# Designing a minibinder for bleomycin resistance protein

This site on bacterial bleomycin resistance protein mixes charged side chains, exposed backbone and scattered nonpolar patches. A binder must cover the nonpolar parts while giving polar groups partners in place of the water it displaces. The structures here are computed, and each effect on binding comes from scoring a modelled interface, not from an experiment.

Target sequence: MEDISFRPAIPILRIFDEHKAREFYVDFLGFRIEWEHRYGDNFPLYMQVARGNCILHLSEHHGDCCPGSAVRIEVSHIRLLHAEMRGKKYKYAKPGLDQDDHEVTVTDPFGNRIIFYEQVSS

Starting binder, 91 residues: GFIFEFYFDGKKIKMTKKQLKEFLVKGFKSQYKYYYGDYDDYDYDEEYIEEMAEFLADALQRRAENAYYEDYGNYANQDVKEYFLLFLYLQ

The predicted pose of the binder on its target:
Amino acid sequence: MEDISFRPAIPILRIFDEHKAREFYVDFLGFRIEWEHRYGDNFPLYMQVARGNCILHLSEHHGDCCPGSAVRIEVSHIRLLHAEMRGKKYKYAKPGLDQDDHEVTVTDPFGNRIIFYEQVSS
Amino acid sequence: GFIFEFYFDGKKIKMTKKQLKEFLVKGFKSQYKYYYGDYDDYDYDEEYIEEMAEFLADALQRRAENAYYEDYGNYANQDVKEYFLLFLYLQ
């Protein structure tokens, strides 16, 4: 008997400009673009970006998702990630590390919140 | 230019791009206060919020004026309404 198996979800985040999205997700957060698609010139962009096992979709299409969404992404070595982001000096997002050193939140140019966290061992 | 419009609470709301930018500035400030106000080392720059809001208002207007999509004005109005509702509940 075959069992149903779920894979990790791929969040879809609303964007409104390709260059600002690349600046934030690729240049600032270190994601790579794996593929992108438009039905033609001046059509809305849809793209898949990834870093490690984390995959996001970024969509200019109205109706794919609401703007101003939030996602939580588990990472390892959150303090190294925080230092990496601070070292890039990206002017639209100024990452803070919470007092417990387990969470870093950044806001993209479209109002989406990306919450990186590290699971704390009890 | 394009005038954003939608209905809320039985009234038609209209915004120019300038009015939308001003609303987005207020909304993003409220969002930062609501979600990050208790973080001691979290910092934001009001100048960067102004730049982000202006960029986003410009992007929404450009999308509304895209000749390849007849309904882009309606889609832009819905996008603005979603930001309006998002930020209204934070204030």

Residues belong to the binder unless marked as the target's. Each step starts from, and is compared with, the best design so far.

## The loops and their flanking helices

Problem 1: What does D40K/M52Q do, in the first loop and helix 2?

Solution: Predicted binding is improved, and both changes are kept. D40 only grazed target Q99. K40 rests against it, forms a salt bridge with target D101 and makes a backbone hydrogen bond to target L97. Q52 retains methionine's contact with target P109 and adds hydrogen bonds to the backbone of target D108 and P109. A positive charge plausibly suits this acidic loop, though either change could contribute.

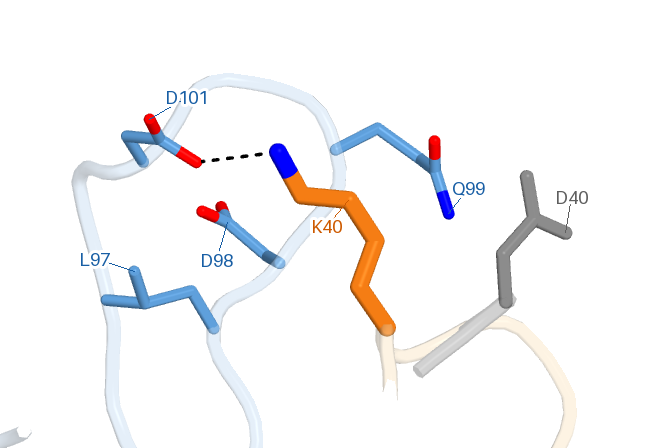
D40K near target L97, Q99 and D101, with the old side chain gray, the new one orange and target residues blue. These views use one predicted model apiece and draw its polar contacts as dashes; the text goes by what most predictions agree on, which may be fewer bonds.

Problem 2: How does Y36L/Y42E/Y68D fare, replacing tyrosines in helix 1 and both loops?

Solution: Predicted binding is greatly reduced. Y36 lay against target T105 and hydrogen-bonded to target T107; the shorter, nonpolar leucine does neither. E42 loses tyrosine's contact with target P95 and G96, D68 leaves target N42, and the binder shifts position. The losses cannot yet be separated.

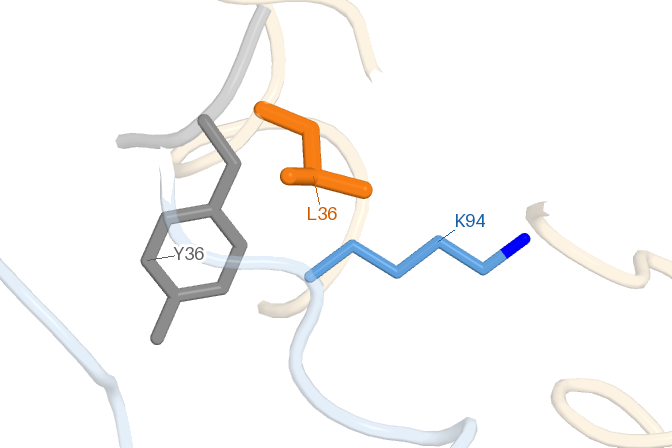
Y36L near target K94, with the old binder overlaid on the new pose.

Problem 3: What about Y68D/E70K, both in the second loop?

Solution: Predicted binding is essentially unchanged, so neither is kept. D68 touches target N42 as tyrosine did and adds a hydrogen bond, while position 70 has no lasting contact either way. This points toward positions 36 and 42 in step 2.

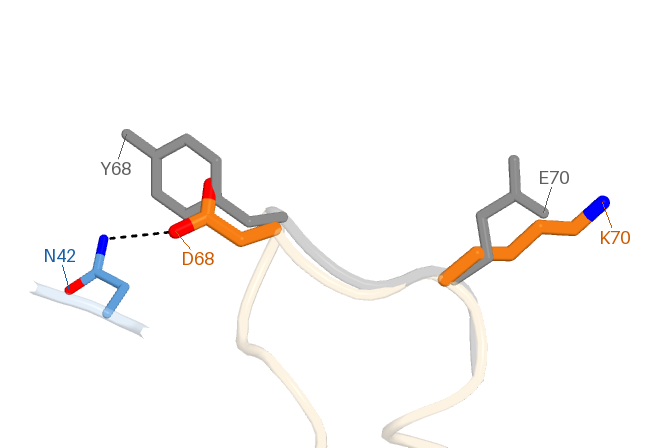
Y68D/E70K with target N42.

## The helical face

Problem 4: What follows from Q31M/Q52M, in helices 1 and 2?

Solution: The pair leaves predicted binding about the same and is dropped. Methionine cannot reproduce the hydrogen bonds from Q31 to target G111 or from Q52 to target D108 and P109. These bonds appear dispensable, suggesting that D40K mattered more in step 1.

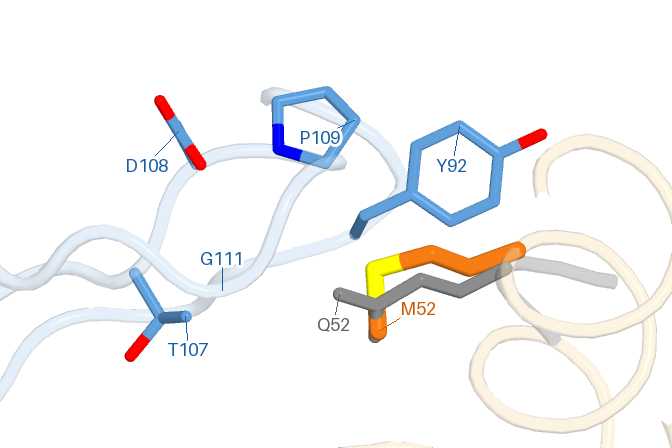
Q52M near target D108, P109 and G111.

Problem 5: How do helices 2 and 3 respond to L56I/Q78N/Y83F?

Solution: Predicted binding is reduced. L56 sat against target F16, a contact that isoleucine, branching closer to the backbone, loses. The shorter N78 gives up a hydrogen bond to target H62, and F83 lacks the hydroxyl that bonded to target F110's backbone. Any of these could contribute.

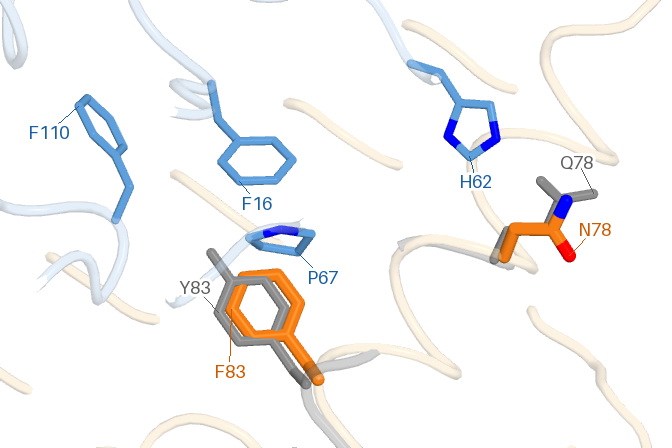
Y83F/Q78N with target F16, H62, P67 and F110.

Problem 6: What is the effect of Y35F/Y48A, in helices 1 and 2?

Solution: There is no real change in predicted binding, and neither is kept. F35 still lies against target R113, and even alanine at 48 touches target Y92. Neither the hydroxyl at 35 nor the ring at 48 seems necessary.

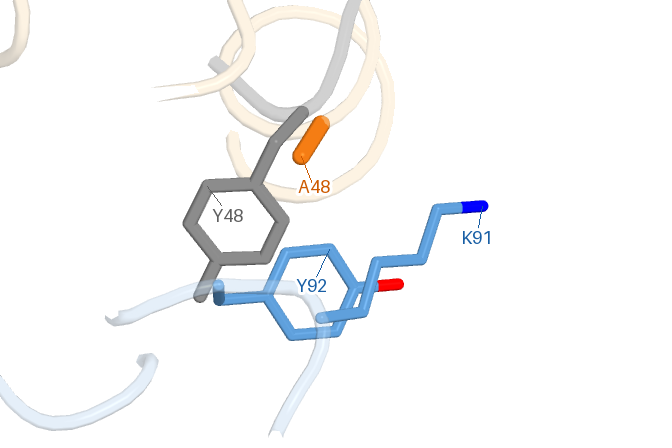
Y48A with target K91 and Y92.

Problem 7: What happens with F28M/L56R, in the same two helices?

Solution: These changes reduce predicted binding. M28 loses the ring's contact with target G111. R56 hydrogen-bonds to target P109's backbone but gives up target F16, and Q52 loses its bonds. As in step 5, leucine's nonpolar fit against target F16 may matter, though neither step isolates it.

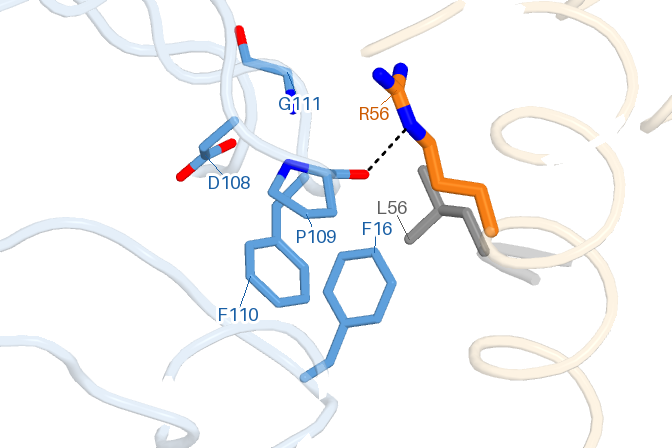
L56R near target F16, P109 and F110.

## The first loop and its partners

Problem 8: How does F28Y/Y36E/K40Y, in helix 1 and the first loop, compare?

Solution: Predicted binding is sharply reduced. Y28 adds a hydrogen bond to target G111, but E36 loses hold of target T105 and T107. Y40 touches target Q99 without lysine's salt bridge or backbone bond. With step 2, this suggests that Y36's ring and hydroxyl suit the threonine-bearing strand.

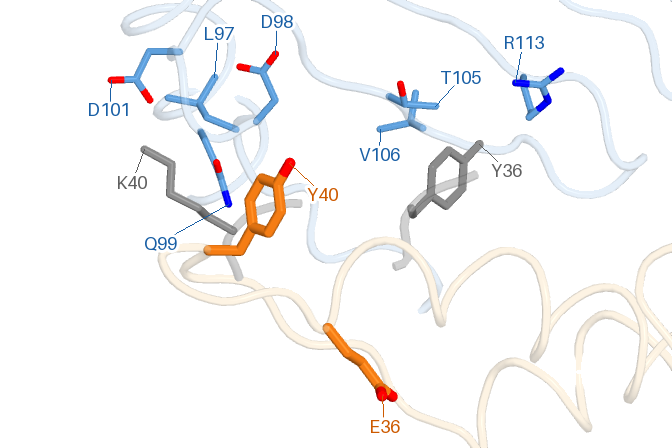
K40Y/Y36E near target L97, Q99, D101 and T105.

Problem 9: What does Y39K/Y75E do, in the first loop and helix 3?

Solution: Predicted binding holds steady, and the pair is not kept. Y39 covered target G96, L97 and D98 and hydrogen-bonded to target E103 and T105, whereas K39 merely brushes target D98. E75, like tyrosine, touches target H62. The contacts do not explain why losing so much costs so little.

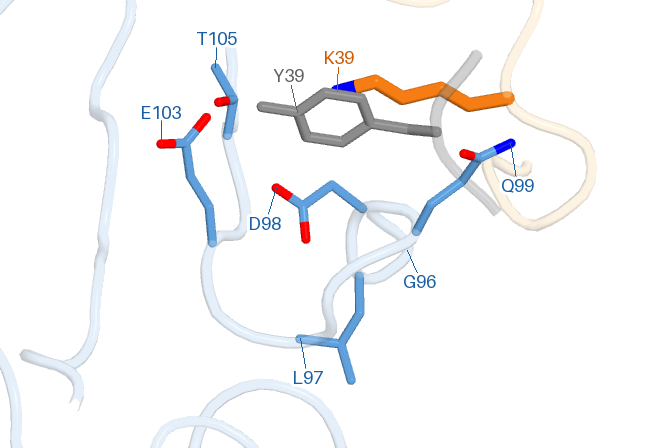
Y39K near target D98, E103 and T105.

Problem 10: What comes of F28Y/D41L/D79N, spanning helix 1, the first loop and helix 3?

Solution: A large reduction in predicted binding follows. Neutral N79 trades a salt bridge with target R14 for a hydrogen bond. L41 swaps a backbone bond to target R86 for one to target G96, and Y28 only skims target G111. Lost charge pairing is one plausible cause, but F28Y also featured in step 8.

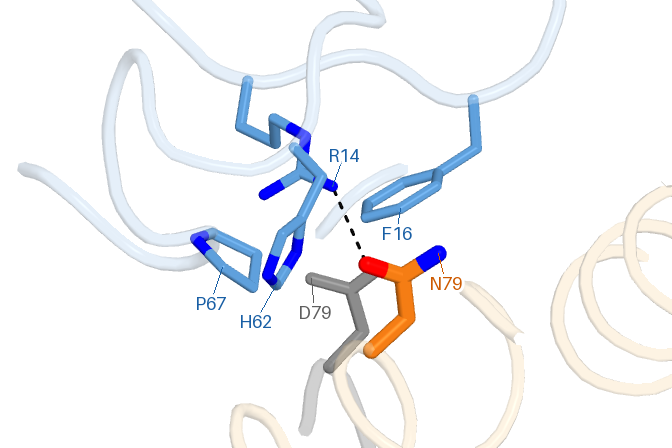
D79N with target R14, F16, H62 and P67.

## The edges of the interface

Problem 11: How does Y48E/Y68D/Y75E fare, adding acids to helix 2, the second loop and helix 3?

Solution: Predicted binding is about unchanged, so none is kept. E48 gains a salt bridge with target K94, D68 bonds to target N42, and E75 stays against target H62. Hydrogen bonds from D43, Q52 and Q78 disappear, perhaps offsetting the gains.

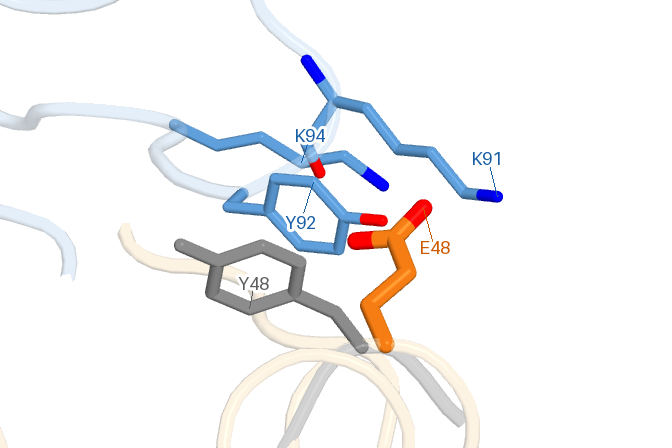
Y48E with target K91, Y92 and K94.

Problem 12: What about Q31M/Y75A/E82D, in helices 1 and 3?

Solution: The set makes little difference to predicted binding and is dropped. M31 trades its hydrogen bond for contact with target G111 and R113. The smaller A75 and D82 still reach target H62 and P67, respectively, so bulk seems unnecessary there.

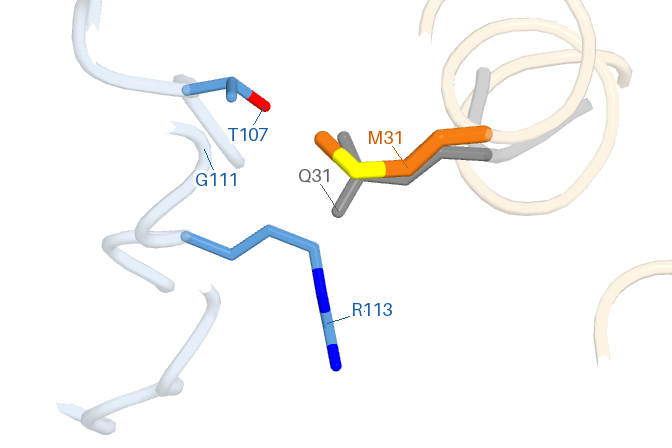
Q31M with target T107, G111 and R113.

Problem 13: What does D43S/Y75L/E82M do, in the first loop and helix 3?

Solution: Predicted binding stays level, and none is kept. S43 preserves the bond to target K94, which uses only backbone atoms. L75 still touches target H62, and M82 extends its contact from target P67 to C66 without evident benefit.

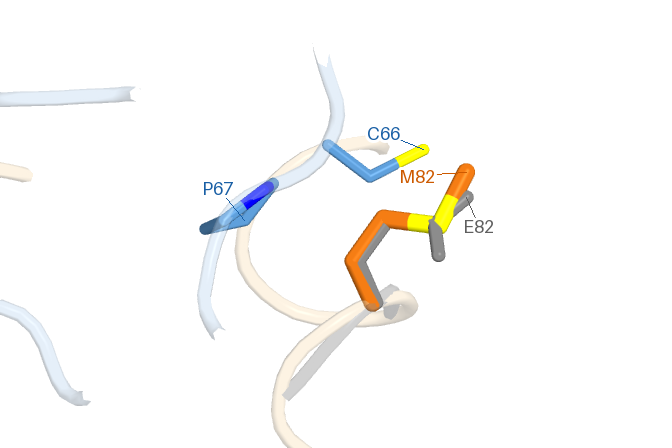
E82M with target C66 and P67.

## Across both loops

Problem 14: How does D38L/Y39S/Y75T, in the first loop and helix 3, perform?

Solution: Predicted binding is strongly reduced. L38 loses the backbone bond to target Q99, S39 retains none of tyrosine's contacts, and the binder moves, taking Y36 off target T105. T75 still touches target H62. Since lysine was tolerated at 39, the cause may be serine's shortness, D38L, or both.

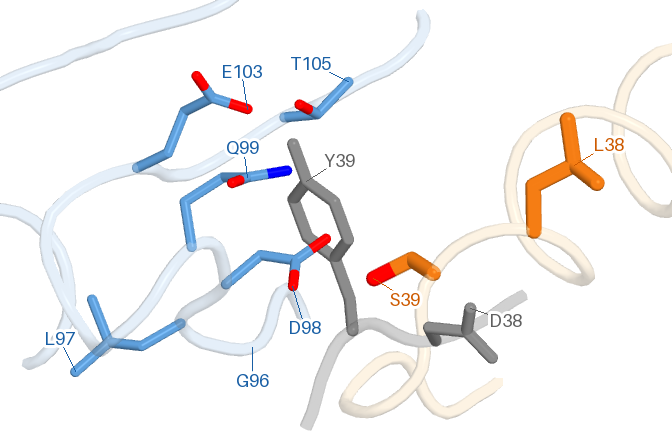
Y39S/D38L near target D98, Q99, E103 and T105.

Problem 15: What results from Q31M/R62H/Y72F, one in each helix?

Solution: Predicted binding is effectively unchanged, and none is kept. M31 touches target G111 without a hydrogen bond, and position 72 only grazes target P44 either way. H62 loses arginine's salt bridge with target D17, so that pairing appears optional.

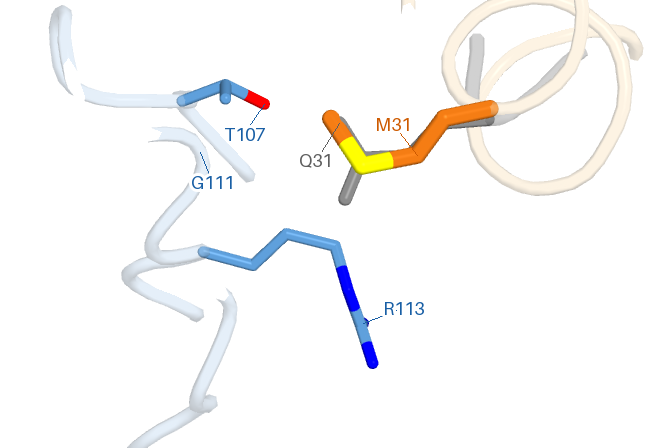
Q31M near target T107, G111 and R113.

Problem 16: What does K33D/Y42F/Y68L do, in helix 1 and both loops?

Solution: The set improves predicted binding and is kept. Position 33 has no lasting contact before or after. F42 meets target A93 instead of P95 and G96, while L68 touches target F43 as well as N42. Y32 also reaches target A93, and Y36 gains a bond to target V106's backbone. Better nonpolar packing may be responsible, but no change is isolated.

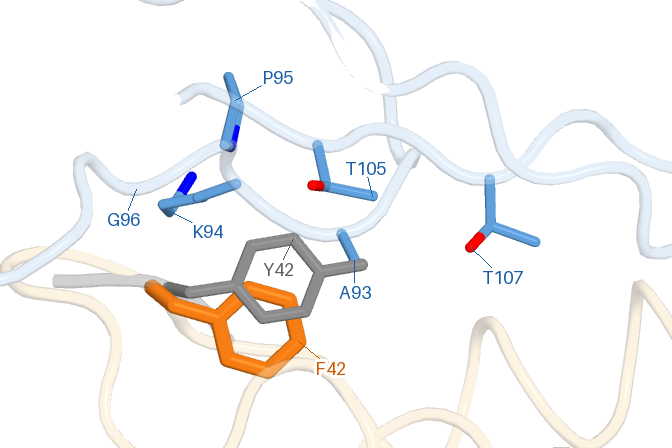
Y42F near target A93, P95 and G96.

## The whole interface

The best design overall carries K33D/D40K/Y42F/M52Q/Y68L and has improved predicted binding relative to the start.

Final sequence: GFIFEFYFDGKKIKMTKKQLKEFLVKGFKSQYDYYYGDYKDFDYDEEYIEEQAEFLADALQRRAENALYEDYGNYANQDVKEYFLLFLYLQ

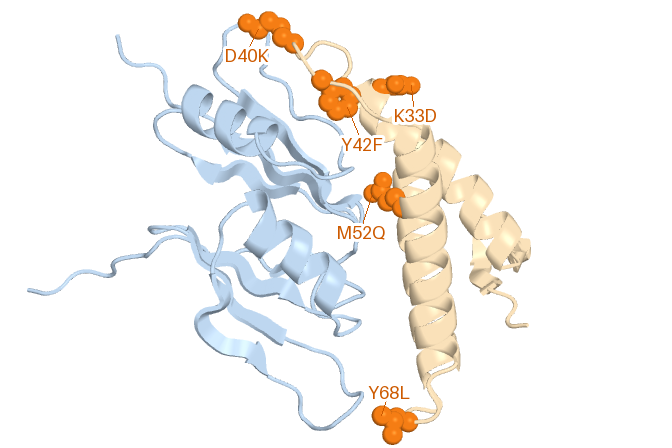
The final complex, with the target pale blue, the binder pale orange and side chains that differ from the start as orange spheres.

Because changes came in groups, single-position preferences are inferences. The predictions favor tyrosine at 36 against target T105 and T107, lysine at 40 beside target D101, and phenylalanine at 42 against target A93. Around target F16, they favor leucine at 56, aspartate at 79 paired with target R14, and tyrosine at 83 bonding to target F110's backbone. They also support keeping F28, D38, D41 and a long side chain at 39.

Positions 31, 35, 43, 48, 52, 62, 68, 75 and 82 tolerate the substitutions tried, with leucine at 68 in the best design. The predictions argue against removing the ring at 36, remodelling 38 and 39 together, adding a hydroxyl at 28, or giving up leucine's contact with target F16 for a polar bond.